Sixteen Trials on One Antibody: Reading a Helical Surface Residue by Residue

The surface this binder covers is mostly helical, with one strand alongside. Small greasy side chains sit there among acids, bases and a few histidines, so a good partner must cover the greasy spots and satisfy the charges around them. It belongs to a cation diffusion facilitator family transporter from Rhodospirillales, and the sequence used may be only one domain of it. Such proteins move metal ions across membranes.

The target's sequence: MRSLGVLMDRELPDSERKRVREVVLSHPEARGLHDLRTRSTGTGEHIEFHLELDPDLTLARAHDITDDIEQHLRAAFPTAEFTIHQEPAGLEDERLDHRLRR

The binder was an antibody Fv, a heavy and a light variable domain. Its residues carry the prefix H: or L:, and residues without a prefix are the target's. Numbering simply runs along each chain.

The starting binder: VH: QVQLVQSGGGLVQPGGSLRVSCAASGFSLSYLAMDWVRQAPGKGFEWVGRSTGFTTSSTTEYAASVRGRFTISRHTSEDLLYLELNTVKTEDTAVYFCARLLFGDSDDRNSHPYLEIWGQGTMVTVSS VL: DIQMTQSPSSVSASVGDRVIITCRASQGIGSVLAWYQQKPGRAPRLLIYDASRLESGVPSRFSGRGSGTEFTLTINSLQPEDFATYYCQQSYSSPFTFGGGTKVEIK

Predicted structure:
Amino acid sequence: MRSLGVLMDRELPDSERKRVREVVLSHPEARGLHDLRTRSTGTGEHIEFHLELDPDLTLARAHDITDDIEQHLRAAFPTAEFTIHQEPAGLEDERLDHRLRR
Amino acid sequence: QVQLVQSGGGLVQPGGSLRVSCAASGFSLSYLAMDWVRQAPGKGFEWVGRSTGFTTSSTTEYAASVRGRFTISRHTSEDLLYLELNTVKTEDTAVYFCARLLFGDSDDRNSHPYLEIWGQGTMVTVSS
Amino acid sequence: DIQMTQSPSSVSASVGDRVIITCRASQGIGSVLAWYQQKPGRAPRLLIYDASRLESGVPSRFSGRGSGTEFTLTINSLQPEDFATYYCQQSYSSPFTFGGGTKVEIK
């Protein structure tokens, strides 16, 4: 429903959401990504997510990693706005997925 | 159409060097992690290495069997990925594949990549 | 290194048969496993990721199950185009190892 999608905020297509994940998670220090929320506005996109990083990083290092990721996202989505929430990896309970690296 | 097109390869003597190339078509590889994987004739697969394009943690990871001998590099403005095989041994004889990674679309926050798009493969034969 | 063991190494089957392929990991890998299909002279094709999720464009006759150390790929009604070699791969920790393959042949 292209015309309806342009007049109303809606999620980006699955292919574009996959592309966001690919850019972010390609960073070797990106431990995870969750709560990806995307919407198409009349003139661009709004892309928001939580970025999981090593809890032992310095604030400066976490900032540098996030800036590097955002720079690549801006190159891939030049009309988008980004809201990136940093989180320590392992903050949330993974009861249904008992990873050995916890 | 999204694809990976490989070139290079061929016959090389033990101790010699060779380069295999992988070109992205229909997408840019400058923002994506990429893998090299190999398959010896009549055998299964061995992961060779992974490369990223990020500047703050730009790392290339290699399987122990090739570490120190193989180098993964990029020409990102041309969407090219390279595998340079140095000091080759007969056990390096294989078809070499480049691959683009898929990160799962999940609400469970998985970050584990899988090999979604593969190049057609390039044969490297190491023989006296 | 995590060892991946596939069985059987080959299977002869007829069109319409159900085929089950097993992959075992030497240690727990959660659900971090993929299945690939390879036809002779061609690059592999991703079928299943995260143990049970179908890649886009893969027919629903393919399904994956398992977690921990034991995983299965099922082809529910074998079609002529399904005669190929199938590989599992763990993506849990490097080196990202593959199973030895299962060749599915007509007969």
């Amino acid at each position: 429903m292209r015309s309806l999608g342009v007049l109303m905020d809606r999620e980006l297509p699955d292919s574009e959401r996959k592309r966001v994940r690919e850019v972010v998670l390609s960073h070797p220090e990106a431990r995870g990504l969750h709560d990806l929320r995307t919407r198409s506005t009349g003139t661009g996109e709004h892309i928001e997510f939580h970025l999981e990083l090593d809890p032992d990083l310095t604030l400066a290092r976490a900032h540098d990693i996030t800036d590097d990721i955002e720079q690549h996202l801006r190159a891939a989505f030049p009309t988008a706005e980004f809201t990136i929430h940093q989180e320590p990896a392992g903050l949330e309970d993974e009861r249904l997925d008992h990873r050995l690296r916890r | 159409q999204v694809q990976l097109v490989q070139s290079g390869g061929g016959l090389v003597q033990p101790g010699g060097s060779l380069r295999v190339s992988c070109a992205a078509s229909g997408f840019s590889l400058s923002y994506l992690a990429m893998d090299w994987v190999r398959q010896a004739p009549g055998k299964g697969f061995e992961w060779v290495g992974r490369s990223t394009g990020f500047t703050t943690s730009s790392t290339t990871e290699y399987a122990a069997s090739v570490r120190g001998r193989f180098t993964i590099s990029r020409h990102t403005s041309e969407d090219l990925l390279y595998l340079e095989l140095n000091t080759v041994k007969t056990e390096d004889t294989a078809v070499y594949f480049c691959a683009r990674l898929l990160f799962g679309d999940s609400d469970d926050r998985n970050s584990h990549p899988y090999l979604e798009i593969w190049g057609q493969g390039t044969m490297v034969t190491v023989s006296s | 290194d995590i060892q991946m063991t596939q069985s059987p190494s080959s299977v002869s089957a007829s069109v319409g048969d159900r085929v089950i392929i097993t992959c075992r990991a030497s240690q727990g890998i959660g659900s971090v496993l993929a299945w690939y299909q390879q036809k002779p002279g061609r690059a592999p094709r991703l079928l299943i990721y995260d143990a049970s999720r179908l890649e886009s464009g893969v027919p629903s006759r393919f399904s994956g199950r398992g977690s921990g150390t034991e995983f299965t790929l099922t082809i529910n009604s074998l079609q002529p185009e399904d005669f190929a070699t199938y590989y599992c791969q763990q993506s849990y920790s490097s080196p990202f190892t593959f199973g030895g393959g299962t060749k599915v042949e007509i007969k």

Every structure and every effect on binding described here was computed by a structure prediction model; nothing was measured. In the starting model, all the listed contacts came from the heavy chain. H:Tyr31 and H:Phe54 covered the helical patch around His72, H:Phe103 sat against Glu22, Leu25 and Ser26, and H:Glu116 paired with Lys18.

The first trial made two substitutions, H:alanine 33 to glutamine and H:arginine 109 to glutamine. H:Ala33 touched Ser26 and hydrogen-bonded to it through its backbone, while H:Arg109 formed salt bridges with Glu52 and Glu92. Bottom line on the pair: poorer predicted binding, so the starting design stayed the best. The model gave no reliable placement for the new side chains. One plausible factor is that neutral glutamine cannot replace arginine's charge beside two acids.

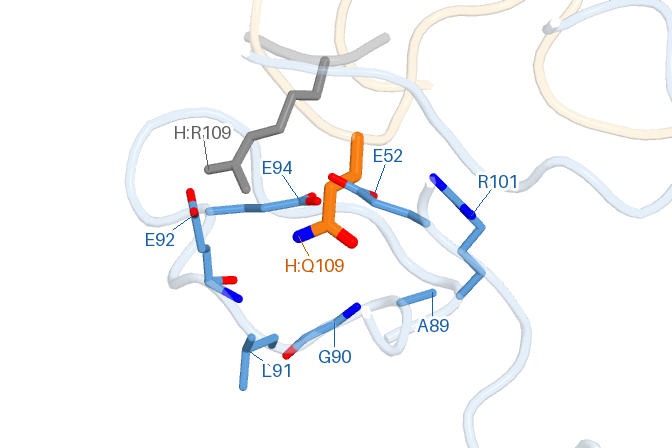
H:arginine 109 to glutamine, laid onto the earlier design's pose, with the old side chain gray, the new one orange and target residues including Glu52 and Glu92 blue. Throughout, dashed lines are the polar contacts of just the one model drawn; the text follows the consensus of the predictions, so the two can differ.

Trial two paired H:phenylalanine 54 to glutamine with H:threonine 56 to serine. H:Phe54 lay across Ser26, His27, Asp68, Ile69 and His72, and H:Thr56 hydrogen-bonded to His27, Arg61 and Asp68. With both changed, this binder was predicted to grip the target about the same, and it was not carried forward. Neither new residue held a steady contact, but the whole pose was different, so the contacts cannot explain the tie.

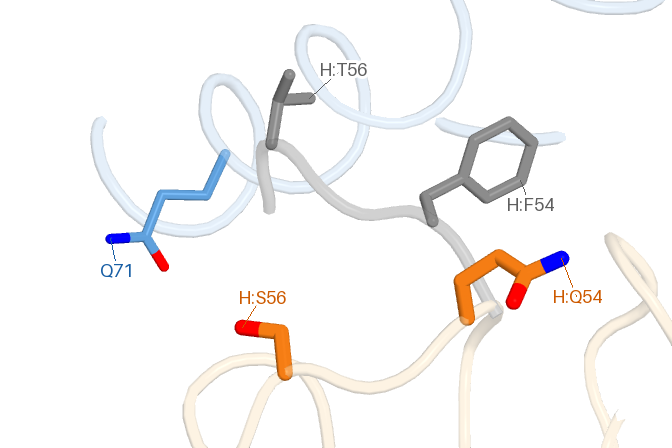
H:phenylalanine 54 to glutamine and H:threonine 56 to serine, with the old binder laid onto the new pose, near Gln71.

Trial three changed H:glycine 104 to asparagine and L:tyrosine 92 to phenylalanine. H:Gly104 made a backbone hydrogen bond to Arg21; L:Tyr92 had no steady contact. The pair left the binder a weaker one by prediction, and the best design so far stood. The new placements were unreliable. Asparagine's added bulk may have been unwelcome where glycine had none, though this trial cannot separate the two changes.

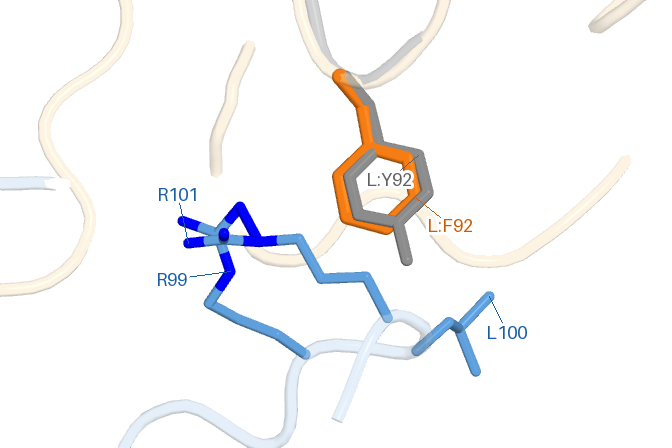
L:tyrosine 92 to phenylalanine, laid onto the earlier design's pose, near Arg99, Leu100 and Arg101.

Trial four took H:leucine 102 to phenylalanine and H:serine 111 to histidine. H:Leu102 only grazed Lys18, and H:Ser111 rested on Leu25. Bottom line on the pair: improved predicted binding, and this became the best design so far. H:Phe102 now lay firmly against Lys18, and H:His111 had moved to Leu33. Larger aromatic rings probably covered more surface, though the two cannot be credited separately.

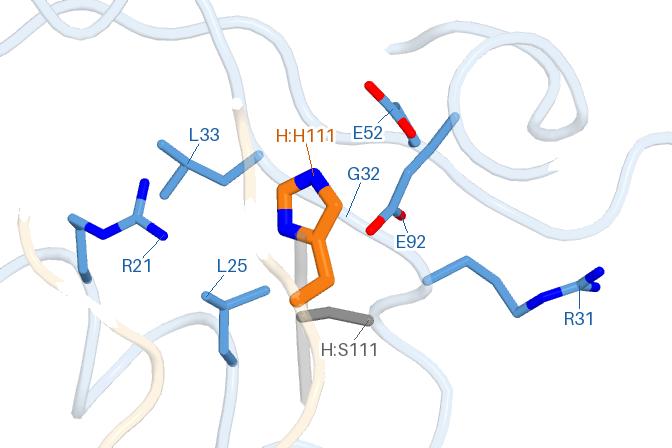
H:serine 111 to histidine, near Leu25, Gly32 and Leu33.

Trial five combined H:leucine 32 to isoleucine with H:alanine 33 to proline. H:Leu32 sat against Glu22 and Val23, and H:Ala33 again held Ser26 partly through its backbone. With these substitutions, the binder was predicted to grip the target far worse, and it was dropped. No trustworthy placement emerged. Proline restricts the backbone, which may be costly where the backbone itself makes a contact.

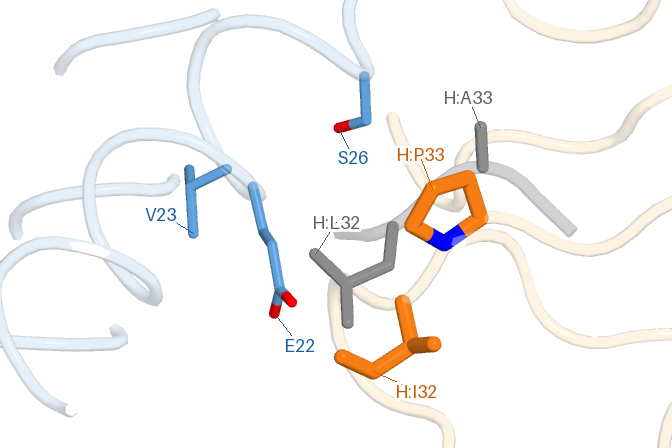
H:leucine 32 to isoleucine and H:alanine 33 to proline, near Glu22, Val23 and Ser26.

Trial six trimmed two neighbors, H:threonine 56 to serine and H:serine 57 to alanine. H:Thr56 hydrogen-bonded to His27, Arg61 and Asp68; H:Ser57 touched Pro28 and hydrogen-bonded to Glu29 and Arg61. The pair left an equally good binder by prediction, and the best design so far was kept. H:Ser56 retained a hydrogen bond to Asp68, and H:Ala57 still touched Pro28. The lost hydrogen bonds may have been worth little, since polar groups can bond to water instead.

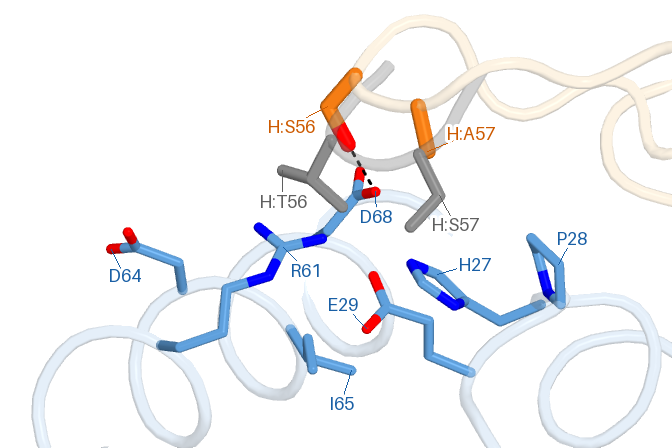
H:threonine 56 to serine and H:serine 57 to alanine, near His27, Pro28, Arg61 and Asp68.

Trial seven changed H:asparagine 110 to histidine and L:glycine 30 to serine, two positions without steady contacts. Bottom line on the pair: predicted binding unaffected, and nothing was carried forward. H:His110 just reached Glu92, and L:Ser30 touched nothing steadily, which fits the lack of effect.

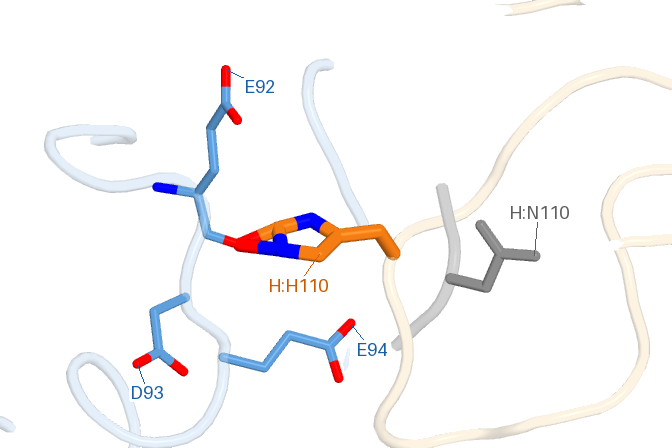
H:asparagine 110 to histidine, near Glu92, Asp93 and Glu94.

Trial eight took H:glycine 53 to proline and H:phenylalanine 54 to isoleucine. H:Gly53 grazed His72, while H:Phe54 had its broad contact with Ser26, His27, Asp68, Ile69 and His72. With both in place, the binder was predicted to grip the target better, and it became the best design so far. H:Pro53 now lay on Ser26, and H:Ile54 kept only a backbone hydrogen bond to His72. Nearby, H:Thr55 gained contact with His27 and Asp68. Proline may have helped by stiffening the loop, but the pair was tested only together.

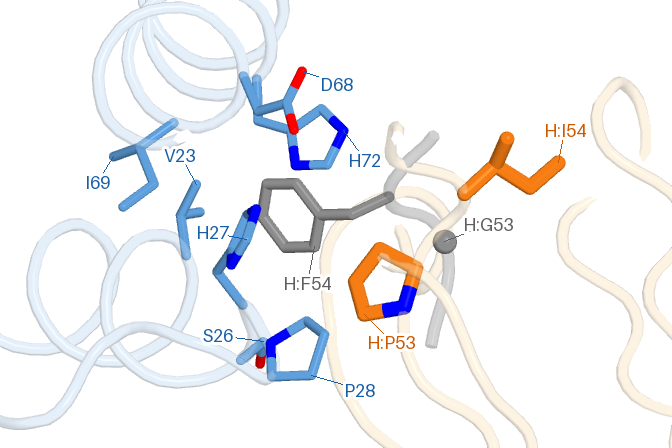
H:phenylalanine 54 to isoleucine and H:glycine 53 to proline, near Ser26, His27, Ile69 and His72.

Trial nine kept H:Pro53 and changed H:tyrosine 31 to histidine and H:isoleucine 54 back to phenylalanine. H:Tyr31 covered Val23, His72 and Ala75; H:Ile54 had just its backbone bond to His72. The pair left a stronger binder by prediction, and the new version was carried forward. H:His31 covered Val23, His72 and Ala76 and hydrogen-bonded to His72, while H:Phe54 regained its five-residue contact. The pose shifted too. The ring's wider greasy cover is a likely contributor, with the histidine's share unresolved.

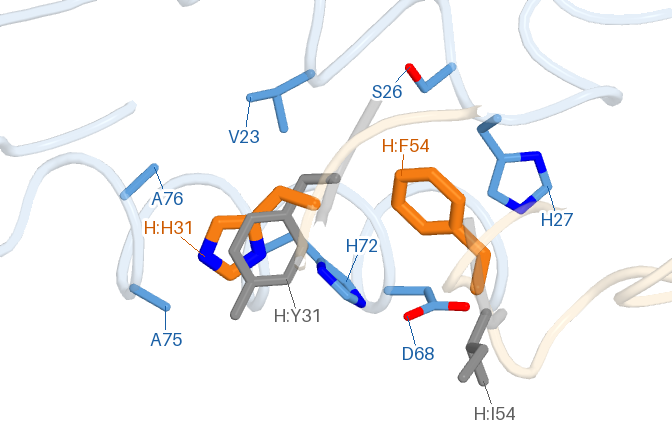
H:tyrosine 31 to histidine and H:isoleucine 54 to phenylalanine, near Val23, Ser26, His72 and Ala76.

Trial ten tried H:phenylalanine 103 to tyrosine with H:serine 106 to threonine. H:Phe103 sat on Glu22, Leu25 and Ser26; H:Ser106 brushed Arg21. Bottom line on the pair: predicted binding unaffected, so the best design so far remained. H:Tyr103 kept Glu22 and Leu25, and its side chain hydrogen-bonded to the backbone of Leu25. That gain may have offset the lost contact with Ser26.

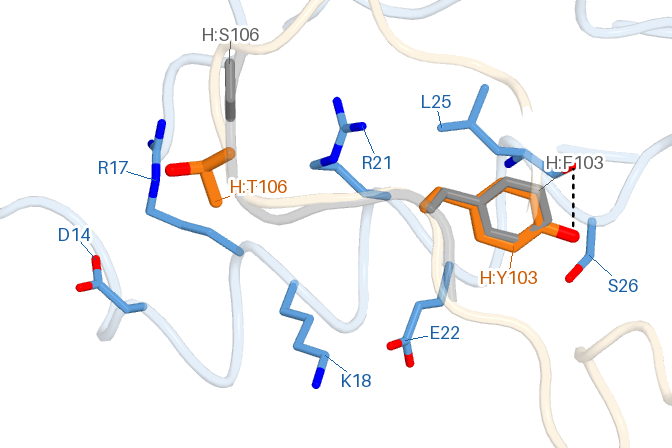
H:phenylalanine 103 to tyrosine and H:serine 106 to threonine, near Arg21, Glu22, Leu25 and Ser26.

Trial eleven changed H:threonine 55 to lysine and H:serine 57 to alanine. H:Thr55 hydrogen-bonded to Asp68 through both backbone and side chain, and H:Ser57 touched Pro28. With the pair, the binder was predicted to grip the target about the same, and it was set aside. H:Lys55 kept the backbone bond and lay against Asp68, whose negative charge should suit it; H:Ala57 kept Pro28.

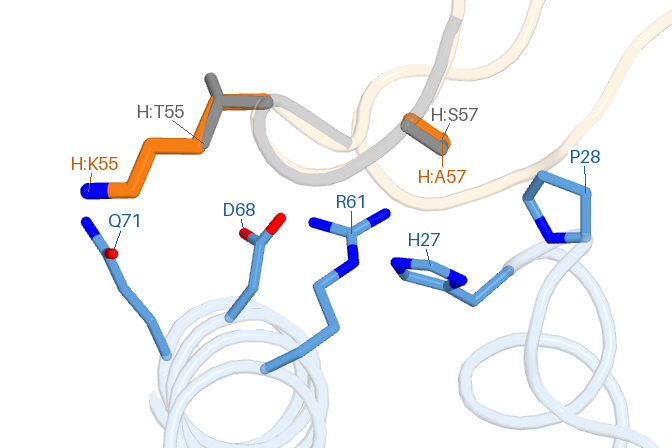
H:serine 57 to alanine and H:threonine 55 to lysine, near Pro28, Arg61 and Asp68.

Trial twelve changed H:leucine 32 to arginine and H:arginine 109 to leucine. H:Leu32 covered Glu22 and Val23, while H:Arg109 now only brushed Leu91. The pair left a weaker binder by prediction, and the best design so far held. H:Arg32 gained a salt bridge with Glu22 but lost Val23, and H:Leu109 merely brushed Arg31. Losing the greasy contact with Val23 may have outweighed the new charge pair.

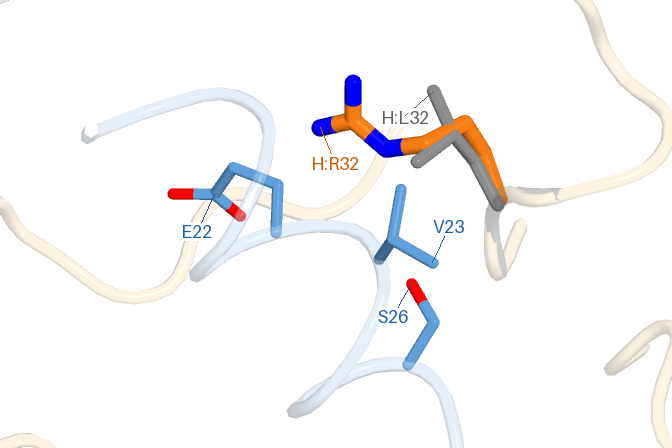
H:leucine 32 to arginine, near Glu22, Val23 and Ser26.

Trial thirteen joined H:threonine 55 to lysine with H:phenylalanine 103 to tyrosine, whose old contacts were again Asp68 for the first and Glu22, Leu25 and Ser26 for the second. Bottom line on the pair: predicted binding unaffected, and no change was kept. H:Lys55 still held Asp68, and H:Tyr103 again bonded to the backbone of Leu25. Both replacements preserved most of the original contact, which probably explains the tie.

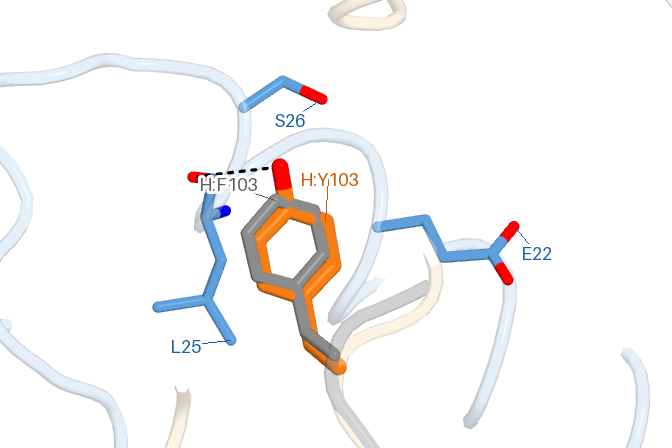
H:phenylalanine 103 to tyrosine, near Glu22, Leu25 and Ser26.

Trial fourteen set H:threonine 52 to isoleucine beside H:phenylalanine 103 to serine. H:Thr52 touched Pro28, and H:Phe103 had its usual three partners. With these substitutions, the binder was predicted to grip the target far worse, and it was rejected. H:Ile52 kept Pro28, but H:Ser103 only brushed Arg21 and Leu25, and H:His111 lost Leu33. Serine is probably too small to replace the ring.

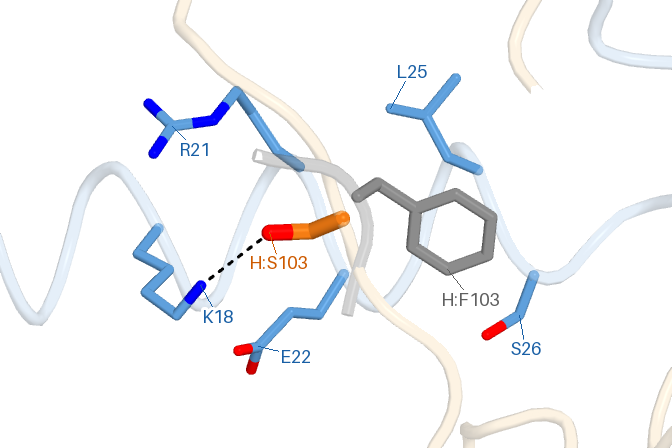
H:phenylalanine 103 to serine, near Arg21, Glu22, Leu25 and Ser26.

Trial fifteen repeated H:phenylalanine 103 to tyrosine, this time with L:proline 95 to threonine. The phenylalanine's contacts were as before, and L:Pro95 had none that were steady. The pair left an equally good binder by prediction, and the best design so far stayed. H:Tyr103 made the same trade, Ser26 for a bond to the backbone of Leu25, and L:Thr95 stayed clear of the target.

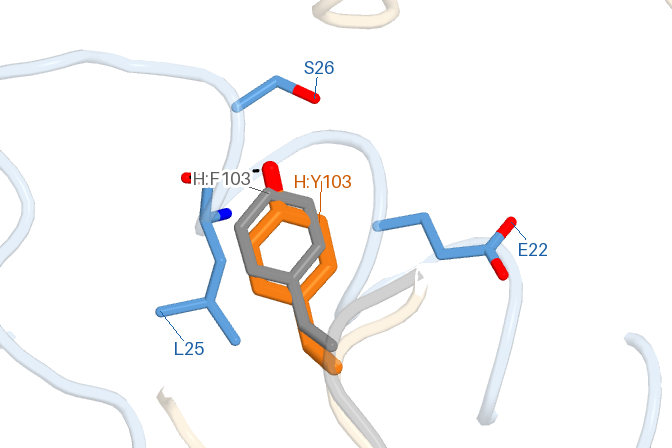
H:phenylalanine 103 to tyrosine, near Glu22, Leu25 and Ser26.

Trial sixteen put H:phenylalanine 102 to histidine beside H:phenylalanine 103 to tyrosine. H:Phe102 lay on Lys18, and H:Phe103 on Glu22, Leu25 and Ser26. Bottom line on the pair: poorer predicted binding, so it was not adopted. H:His102 still touched Lys18, and H:Arg109 even gained a salt bridge with Glu52. Because tyrosine 103 had tied in three other pairings, histidine 102 is the likelier culprit, perhaps because it is more polar than phenylalanine.

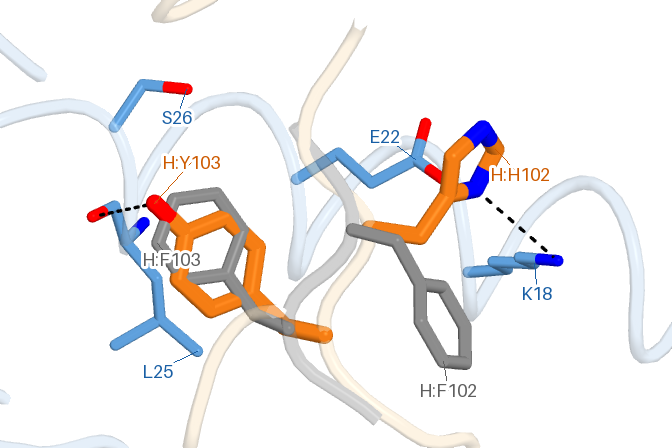
H:phenylalanine 103 to tyrosine and H:phenylalanine 102 to histidine, near Lys18, Glu22 and Leu25.

The overall best was therefore the design from trial nine. It differs from the start by H:His31, H:Pro53, H:Phe102 and H:His111, and is predicted to bind far better.

The final binder: VH: QVQLVQSGGGLVQPGGSLRVSCAASGFSLSHLAMDWVRQAPGKGFEWVGRSTPFTTSSTTEYAASVRGRFTISRHTSEDLLYLELNTVKTEDTAVYFCARLFFGDSDDRNHHPYLEIWGQGTMVTVSS VL: DIQMTQSPSSVSASVGDRVIITCRASQGIGSVLAWYQQKPGRAPRLLIYDASRLESGVPSRFSGRGSGTEFTLTINSLQPEDFATYYCQQSYSSPFTFGGGTKVEIK

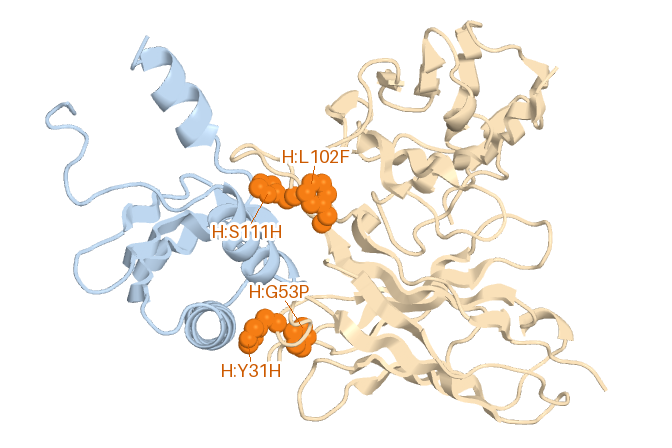
The whole final complex, with the target pale blue, the binder pale orange and the side chains that differ from the start as orange spheres.

What, then, do the predictions say this target wants? They favor an aromatic at H:103 against Glu22 and Leu25: phenylalanine and tyrosine served equally, and serine appeared in a badly failing pair. They favor phenylalanine at H:102 beside Lys18, with histidine probably worse. Phenylalanine at H:54 gives the broadest greasy contact around Ile69 and His72, yet glutamine tied in a different pose, so it may not be essential.

Leucine at H:32 and small alanine at H:33 look worth keeping, since every replacement tried there sat in a losing pair. Histidine at H:31, proline at H:53 and histidine at H:111 came in with winning pairs, so their separate worth is unproven. Near Asp68 and Pro28 there is latitude: lysine at H:55, serine at H:56 and alanine at H:57 all appeared in ties.

The things to avoid are shrinking the ring at H:103, forcing proline or glutamine into H:33, and trading the greasy contact at H:32 for charge. Changes to H:Gly104 and H:Arg109 also deserve caution, though their partners in those trials share the suspicion.